Scientist: The target is an SRPBCC family protein from Micrococcales: MRLQRIVTVEKPLEKVFAYLSDFTTTTEWDPGTVRTVRTSGDGGFGTEYQNTSTFAGRQTELTYVVVDLVPNRHISLRGENKTVIANDTMTFREAGGKTEVTYTADFTFKGITRFIAPFLKPAFTRLGDEAETGMASALARL

The starting binder is a 93-residue minibinder: NERRRKLRRIAELIREIRELLREARRLARELGDSAEELAETIRQISDSLSRIVARVARDPDIDLDEVIYMLEVLKEAIEDVIARLRRRLRERQ

Structure prediction before any mutation:
């Protein structure tokens, strides 16, 4: 199950990347995130975060690891718990004096949770819409 | 005990979903071809329920809280289908 949202902001790309590549800022801009804390690393490749989020009426926890990072171009994280794998990628480009961020999240359900995944689509759509709005708002304040 | 209470809740949810599936099938038959996409959703919910029931029967260590959650998701899905079917039937009149 895949979500993709695009946010464009009139801010320097390097400033936008510095903010979003620190995954703990999801606590600030993602309404679905209760908290994200760094548990290992310095923000580079292999950095680990513990994310606590609300989704589809319950609280979930995922461990995220930075799996790809090219400064000022993209960052990818892999989140996982017992029921789901999340692959998150943010890409950054400059377009017309603005910074364009593309956030892509791919969710793969594990075990018996797969049997209900199709019925969670409305909740994923809400998650994506709220996150897009929150990201745009936070980036505007940079 | 707590396990027995959870198994009783699971049995109740399964009965409720089966009753809702019967009602949804009845409404979809009344609408005929105009309910085709909702009839497919009914089949998907029914298939998911059957898979959950089979897994519960087969796995003595299954997390019963997770099963209850999944059944609640299915119940909400079939309740939504019924609401959409009833709205369409009212609109035909």
């Amino acid at each position: 199950m895949r979500l993709q949202r695009i946010v464009t902001v009139e801010k320097p790309l390097e400033k936008v990347f510095a903010y979003l590549s620190d995954f703990t800022t999801t606590t600030e801009w993602d309404p679905g995130t209760v908290r994200t804390v760094r548990t290992s690393g310095d923000g580079g490749f292999g950095t680990e975060y513990q994310n606590t989020s609300t989704f589809a009426g319950r609280q979930t926890e995922l461990t995220y690891v930075v799996v790809d990072l090219v400064p000022n171009r993209h960052i990818s994280l892999r989140g996982e718990n017992k029921t789901v794998i999340a692959n998150d990628t943010m890409t950054f480009r400059e377009a017309g004096g603005k910074t364009e961020v593309t956030y892509t999240a791919d969710f793969t359900f594990k075990g018996i949770t797969r049997f209900i995944a199709p019925f969670l689509k409305p909740a994923f759509t809400r998650l994506g819409d709220e996150a897009e709005t929150g990201m745009a708002s936070a980036l505007a304040r940079l | 005990n707590e396990r027995r209470r959870k198994l009783r809740r699971i049995a109740e949810l399964i009965r409720e979903i089966r009753e809702l599936l019967r009602e949804a099938r009845r409404l979809a038959r009344e609408l005929g071809d105009s309910a085709e996409e909702l009839a497919e959703t009914i089949r998907q919910i029914s298939d998911s329920l059957s898979r959950i029931v089979a897994r519960v029967a087969r796995d003595p260590d299954i997390d019963l809280d997770e099963v209850i959650y999944m059944l609640e998701v299915l119940k909400e899905a079939i309740e939504d289908v019924i609401a959409r079917l009833r709205r369409r039937l009212r609109e035909r009149q």

Where do they meet?

Colleague: The binder's second and third helices cover a hydrophobic helical patch on the target, formed by Ile112, Phe115, Ile116, Phe119 and Leu120. Beside it lie the target's strand residue Arg58 and loop residues Ala56, Lys82 and Thr83. Every structure and outcome here is a prediction, unchecked by experiment.

Scientist: The binder's Arg51, in helix 2, rests against the target's Phe115. How would Arg51→Trp change engagement?

Colleague: It is predicted to weaken engagement greatly, leaving no reliable binding pose. The rigid indole may be too bulky beside Phe115.

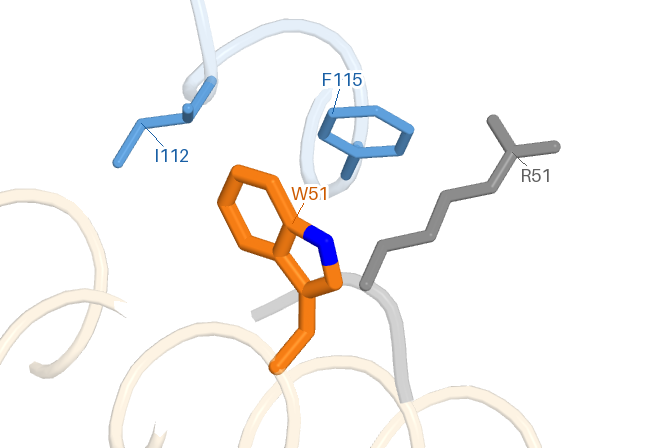
Arg51→Trp near the target's Ile112 and Phe115, with the old side chain gray, the new one orange and target residues blue. In every panel, a dashed line is a polar contact in that particular model; the text follows the consensus of the predictions, so the two can differ.

Scientist: Should I prioritize Arg55→Tyr/Ile62→Trp/Glu66→Gln/Val73→Leu? The first two positions touch the target's Ile112, Glu66 pairs with its Arg58, and Val73 meets its Ile116 and Leu120.

Colleague: No, predicted binding falls steeply, and the binder finds no convincing placement. Crowding is plausible, but no single mutation can be blamed.

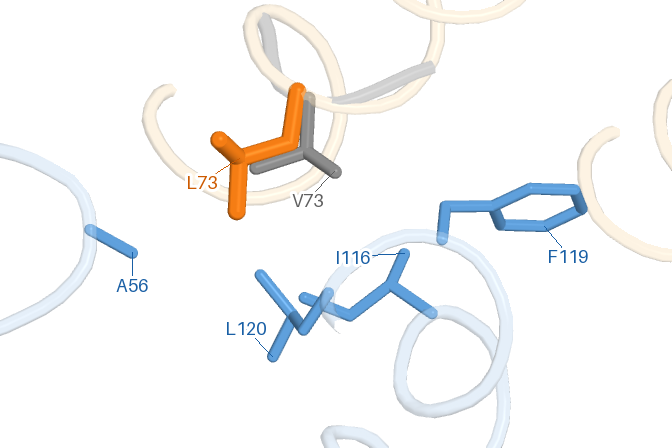
Val73→Leu, overlaid on the earlier design's pose, with the target's Ala56, Ile116, Phe119 and Leu120.

Scientist: The binder's Tyr69, in helix 3, lies against the target's Arg58. Would Tyr69→Glu mature affinity?

Colleague: No, it erodes predicted affinity, although glutamate forms a salt bridge with Arg58. An exposed charge pair probably cannot replace the ring's broad packing surface.

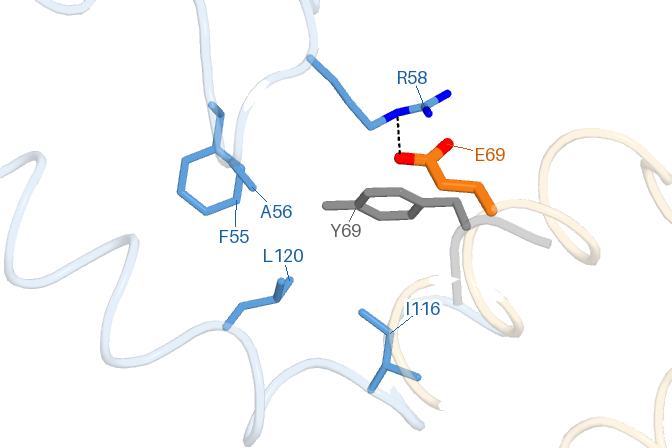
Tyr69→Glu with the target's Phe55, Ala56, Arg58, Ile116 and Leu120.

Scientist: Next door, Met70 contacts the target's Ile112 and Ile116. What does Met70→Ile do to complex formation?

Colleague: It is predicted to favour the complex, so this becomes the best design so far. Isoleucine keeps both partners, and the binder's Glu66 now also reaches Ile112. A stiffer, branched side chain may fit here with less loss of freedom.

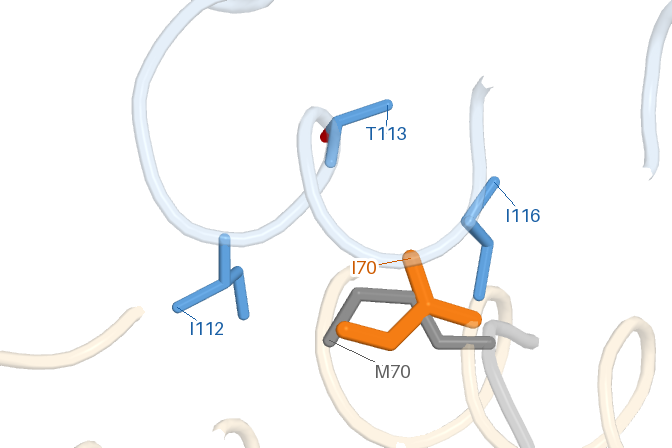
Met70→Ile with the target's Ile112, Thr113 and Ile116.

Scientist: Glu66 now pairs with the target's Arg58, touches its Ile112 and hydrogen-bonds to its Thr113. Should we expect improvement from Glu66→Leu?

Colleague: No, expect no meaningful change, so Glu66 stays. Leucine sits against the target's Thr83 and Ile112, which perhaps offsets the lost polar bonds.

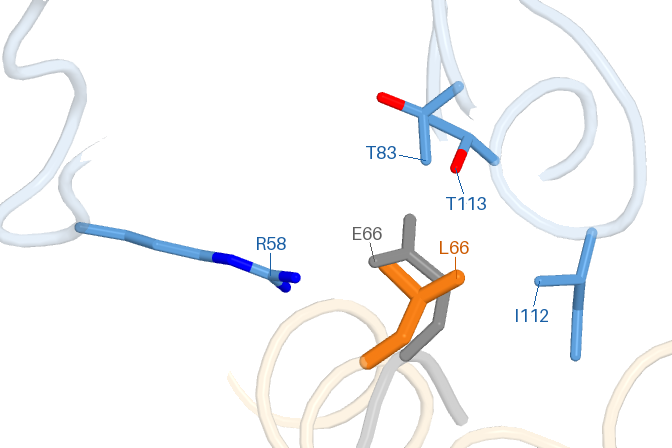
Glu66→Leu with the target's Arg58, Thr83, Ile112 and Thr113.

Scientist: In helix 2, Ile52 touches the target's Phe115. Is it true that Ile52→Trp binds more poorly than the best design so far?

Colleague: Yes, far more poorly in the prediction, with no dependable pose. There is probably too little room for tryptophan there.

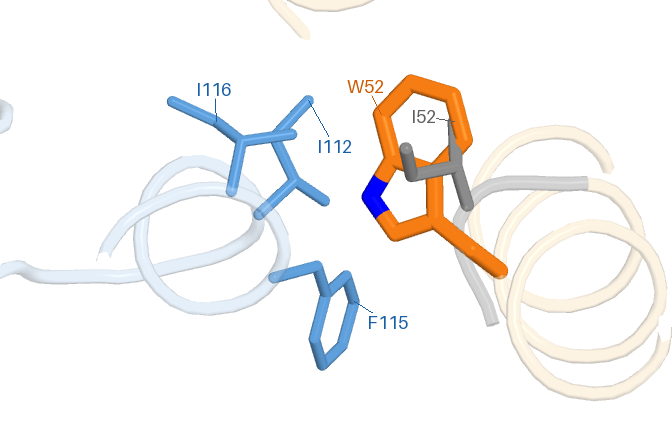
Ile52→Trp, overlaid on the earlier design's pose, with the target's Ile112, Phe115 and Ile116.

Scientist: Besides lying on the target's Arg58, Tyr69 now hydrogen-bonds to its Ala56 backbone. How would Tyr69→Val affect engagement?

Colleague: It weakens predicted engagement. Valine still touches Arg58 but cannot make the hydrogen bond, and Arg58 switches its salt bridge from the binder's Glu66 to Glu72. Like glutamate, valine suggests that the ring is missed.

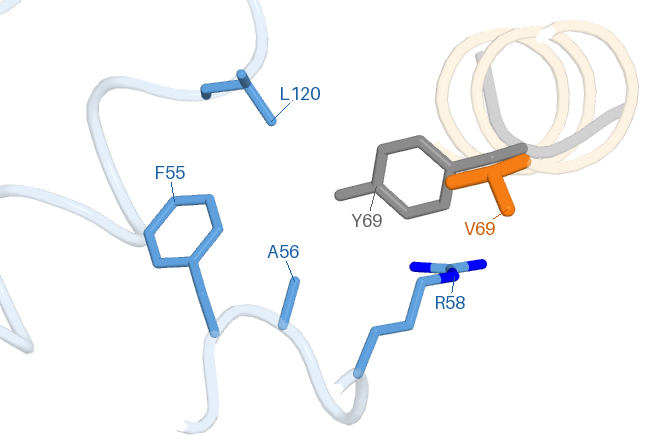
Tyr69→Val with the target's Phe55, Ala56, Arg58 and Leu120.

Scientist: Is Ile62→Val/Asp63→Val/Glu66→Ala/Ile70→Val worth prioritizing? The binder's loop residue Asp63 pairs with the target's Lys82, and the others all touch its Ile112.

Colleague: No, predicted binding falls. Val70 stays in contact, but Val62 and Ala66 only graze Ile112, and both mutated acids lose their salt bridges. The losses may add up, though their shares are unknown.

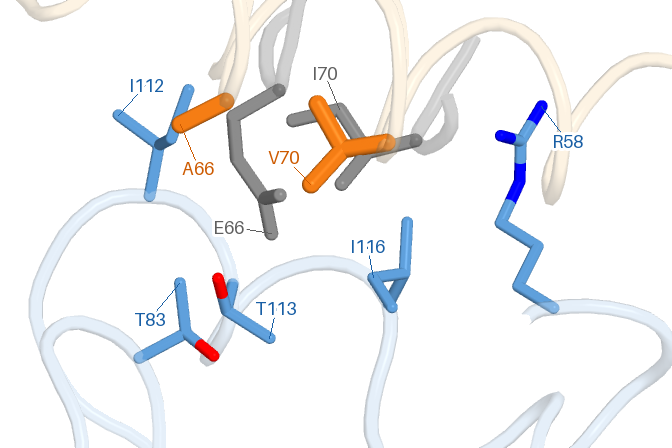
Ile70→Val and Glu66→Ala with the target's Arg58, Thr83, Ile112, Thr113 and Ile116.

Scientist: The binder's Arg55 leans on the target's Ile112, close to its likewise positive Arg114. Is Arg55→Gln affinity-maturing?

Colleague: No, predicted affinity stays flat, and Arg55 remains. Glutamine keeps the Ile112 contact and removes the like charge, but the binder's Ile62 and Glu66 slip off Ile112 as Ile52 reaches it. These effects may cancel.

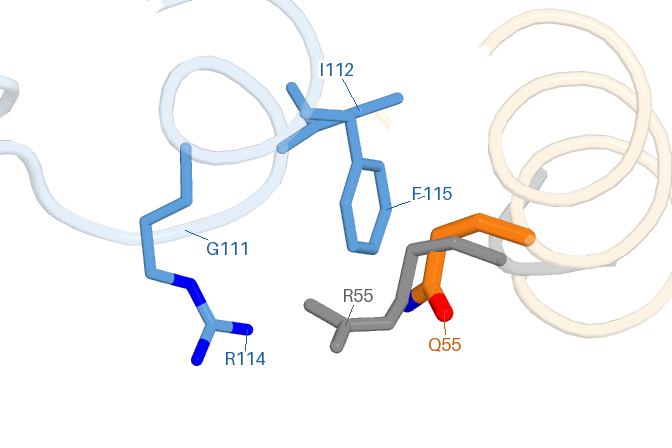
Arg55→Gln with the target's Gly111, Ile112, Arg114 and Phe115.

Scientist: Predict the outcome of Arg51→Lys/Ala57→Arg/Tyr69→Trp/Ala77→Ser. Arg51 touches the target's Phe115, Tyr69 its Ala56 and Arg58, and Ala77 its Phe119, while Ala57 has no lasting contact.

Colleague: Complex formation is predicted to be favoured, and all four mutations carry forward. Lys51 and Ser77 keep their partners, and Arg57 stays clear of the target. Trp69 retains the backbone hydrogen bond and spreads across the target's Ala56, Arg58, Ile116 and Leu120. That wider coverage is a plausible cause, but this step does not isolate it.

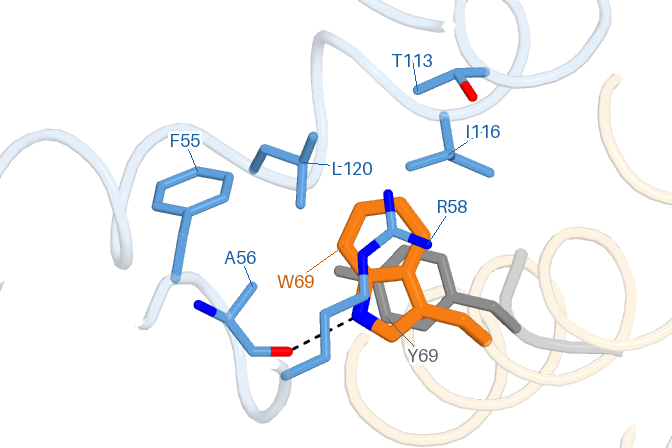
Tyr69→Trp with the target's Phe55, Ala56, Arg58, Thr113, Ile116 and Leu120.

Scientist: One helical turn along, Val73 sits on the target's Ile116 and Leu120. Would Val73→Leu alone improve the binder?

Colleague: No, expect a decline. Leucine trades Ile116 for the target's Ala56, and the binder's Trp69 loses Ile116 and Leu120. The longer side chain seems to displace its neighbour.

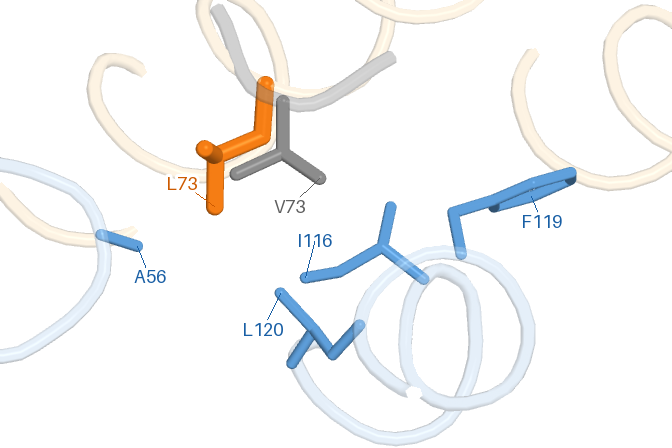
Val73→Leu with the target's Ala56, Ile116, Phe119 and Leu120.

Scientist: Ile45, in helix 2, meets the target's Phe119. Is it true that Ile45→Ala binds more poorly than the best design so far?

Colleague: No, it is predicted to bind more strongly, and we keep it. Alanine still touches Phe119, while the binder's Gln44 loses that ring and Trp69 loses the target's Ile116. Those contacts don't explain the gain; perhaps alanine eases crowding or steadies the helix.

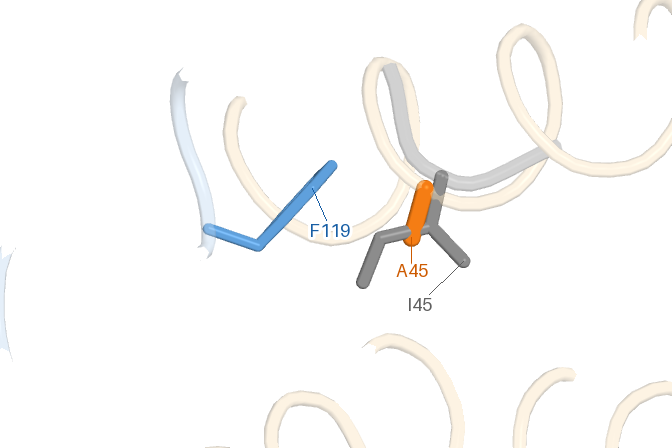
Ile45→Ala with the target's Phe119.

Scientist: How would Ile62→Trp/Glu66→Val/Trp69→Thr/Ile70→Tyr change engagement? Trp69 covers the target's Ala56, Arg58 and Leu120, and the others surround its Ile112.

Colleague: Predicted engagement weakens sharply. Trp62 reaches the target's Gly111, and Tyr70 and Thr69 hydrogen-bond to its Thr113 and Arg58, respectively. But Thr69 gives up Ala56 and Leu120, and Val66 touches only the target's Thr83. The new contacts apparently cannot make up for the combined disruption.

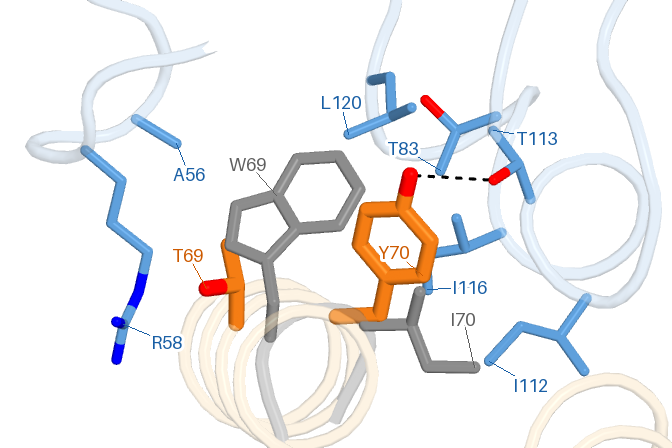
Ile70→Tyr and Trp69→Thr with the target's Ala56, Arg58, Thr83, Ile112, Thr113, Ile116 and Leu120.

Scientist: Glu66 still contacts the target's Arg58, Ile112 and Thr113. Should I prioritize Glu66→Lys?

Colleague: No, predicted binding drops. Lysine hydrogen-bonds to the target's Thr83 and keeps Ile112, but the salt bridge is gone. Since uncharged leucine is tolerated, the likelier problem is a positive charge near the target's Arg58 and Lys82.

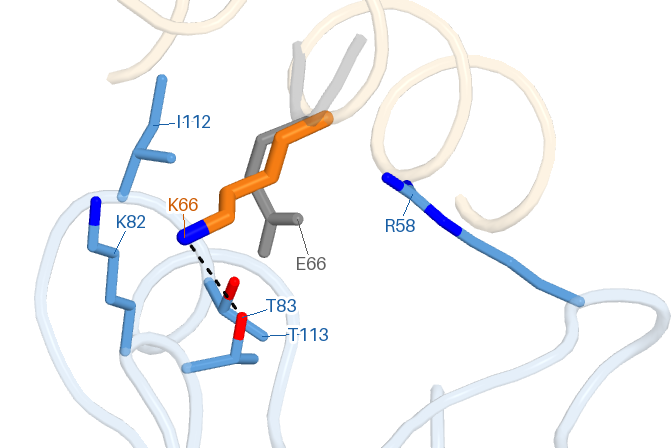
Glu66→Lys with the target's Arg58, Lys82, Thr83, Ile112 and Thr113.

Scientist: Would Ile52→Met/Arg55→Asn/Val67→Trp/Trp69→Tyr mature affinity? Ile52 and Arg55 touch the target's Phe115, Arg55 and Val67 its Ile112, and Trp69 its Ala56, Arg58 and Leu120.

Colleague: No, predicted affinity erodes badly. Met52 adds the target's Ile116 and Trp67 keeps Ile112, but Asn55 leaves Ile112. Tyr69 lacks the backbone hydrogen bond and the Leu120 contact, and the binder's Glu66 loses its salt bridge. The cause could be any or all of the mutations.

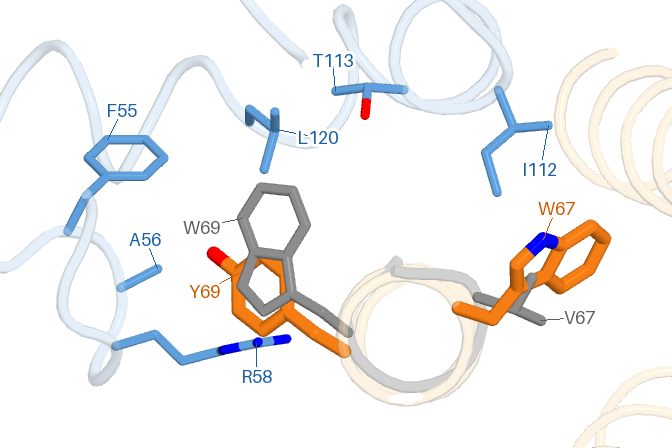
Trp69→Tyr and Val67→Trp with the target's Phe55, Ala56, Arg58, Ile112, Thr113 and Leu120.

Scientist: Back to Glu66, with its links to the target's Arg58, Ile112 and Thr113. What is the prediction for Glu66→Asn?

Colleague: Complex formation is essentially unaffected, so glutamate stays. Asparagine leaves Ile112 but hydrogen-bonds to Arg58 and Thr113, which suggests again that the negative charge is dispensable.

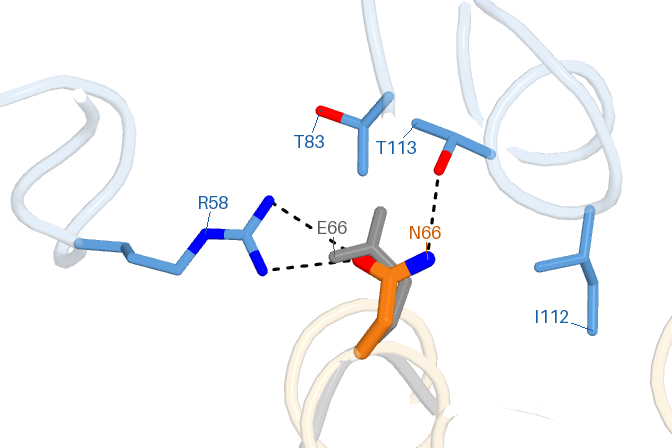
Glu66→Asn with the target's Arg58, Thr83, Ile112 and Thr113.

Scientist: The binder's Lys51 lies against the target's Phe115. Should we expect improvement from Lys51→Val?

Colleague: No, expect little change, and we keep lysine. Valine also touches Phe115, though nearby contacts shuffle. A modest stretch of aliphatic carbon seems to suffice, charged or not.

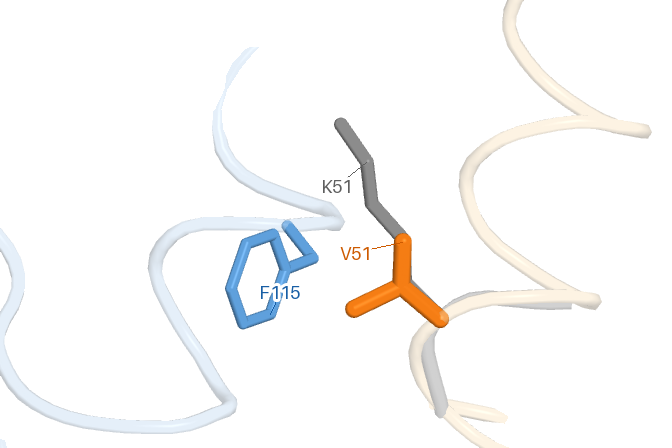
Lys51→Val with the target's Phe115.

Scientist: Thr41 grazes the target's Phe119, Ser77 rests on it, Ile62 touches its Ile112, and Val73 its Ile116 and Leu120. Does Thr41→Val/Ile62→Tyr/Val73→Met/Ser77→Gln bind more poorly than the best design so far?

Colleague: Yes, predicted binding is much poorer. Each position keeps its partners, and Tyr62 adds a hydrogen bond to the Ile112 backbone. However, the binder's Trp69 loses the target's Ala56, and Glu66 loses its salt bridge. Together, the larger side chains may push helix 3 out of place.

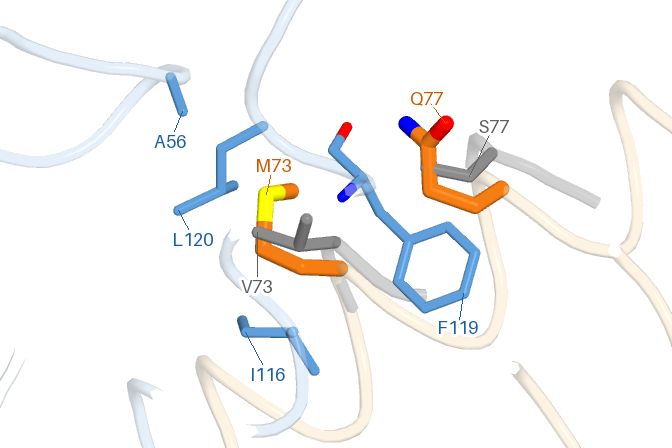
Val73→Met and Ser77→Gln with the target's Ala56, Ile116, Phe119 and Leu120.

Scientist: How would Leu7→Lys/Arg29→Glu/Arg55→Val/Ile70→Ala change engagement? The first two are in helix 1, off the interface; Arg55 touches the target's Ile112 and Phe115, and Ile70 its Ile112 and Ile116.

Colleague: Predicted engagement is about the same, so none is kept. The helix 1 positions stay out of contact, Val55 holds both partners, and Ala70 keeps only Ile116, which the binder's Trp69 regains. Smaller residues seem tolerable here, though opposing effects could be hidden.

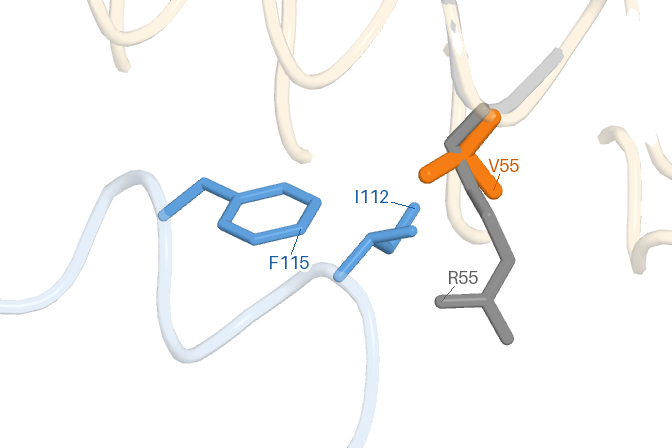
Arg55→Val with the target's Ile112 and Phe115.

Scientist: Which design is best overall?

Colleague: The one with Ile45→Ala/Arg51→Lys/Ala57→Arg/Tyr69→Trp/Met70→Ile/Ala77→Ser, which has a confidently modelled interface and is predicted to bind far better than the start: NERRRKLRRIAELIREIRELLREARRLARELGDSAEELAETIRQASDSLSKIVARVRRDPDIDLDEVIWILEVLKESIEDVIARLRRRLRERQ

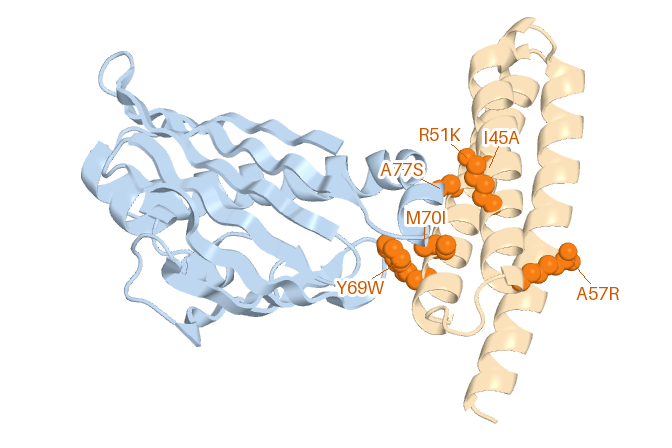
The whole final complex, with the target pale blue, the binder pale orange and side chains that differ from the start as orange spheres.

Scientist: So what does this target want from a binder?

Colleague: The predictions favour compact side chains over its hydrophobic helix. That means Ala45 against the target's Phe119, Ile52 against its Phe115, Ile70 against its Ile112 and Ile116, and Val73 against its Ile116 and Leu120. The binder's Ile62, Leu74 and Ser77 complete the patch, and Ser48 hydrogen-bonds to the Phe115 backbone, though none of these is varied alone.

Binder position 69 appears to need a large aromatic that can hydrogen-bond to the target's Ala56 backbone and cover its Arg58, and the best design has tryptophan there. Positions 51 and 55 accept some smaller, uncharged residues, and position 66 takes glutamate, asparagine or leucine.

The predictions argue against tryptophan at 51 or 52, leucine at 73, lysine at 66, and glutamate or valine at 69. Every combination with an aromatic at 62 also fares badly, so that is worth avoiding too, though its own effect is unknown.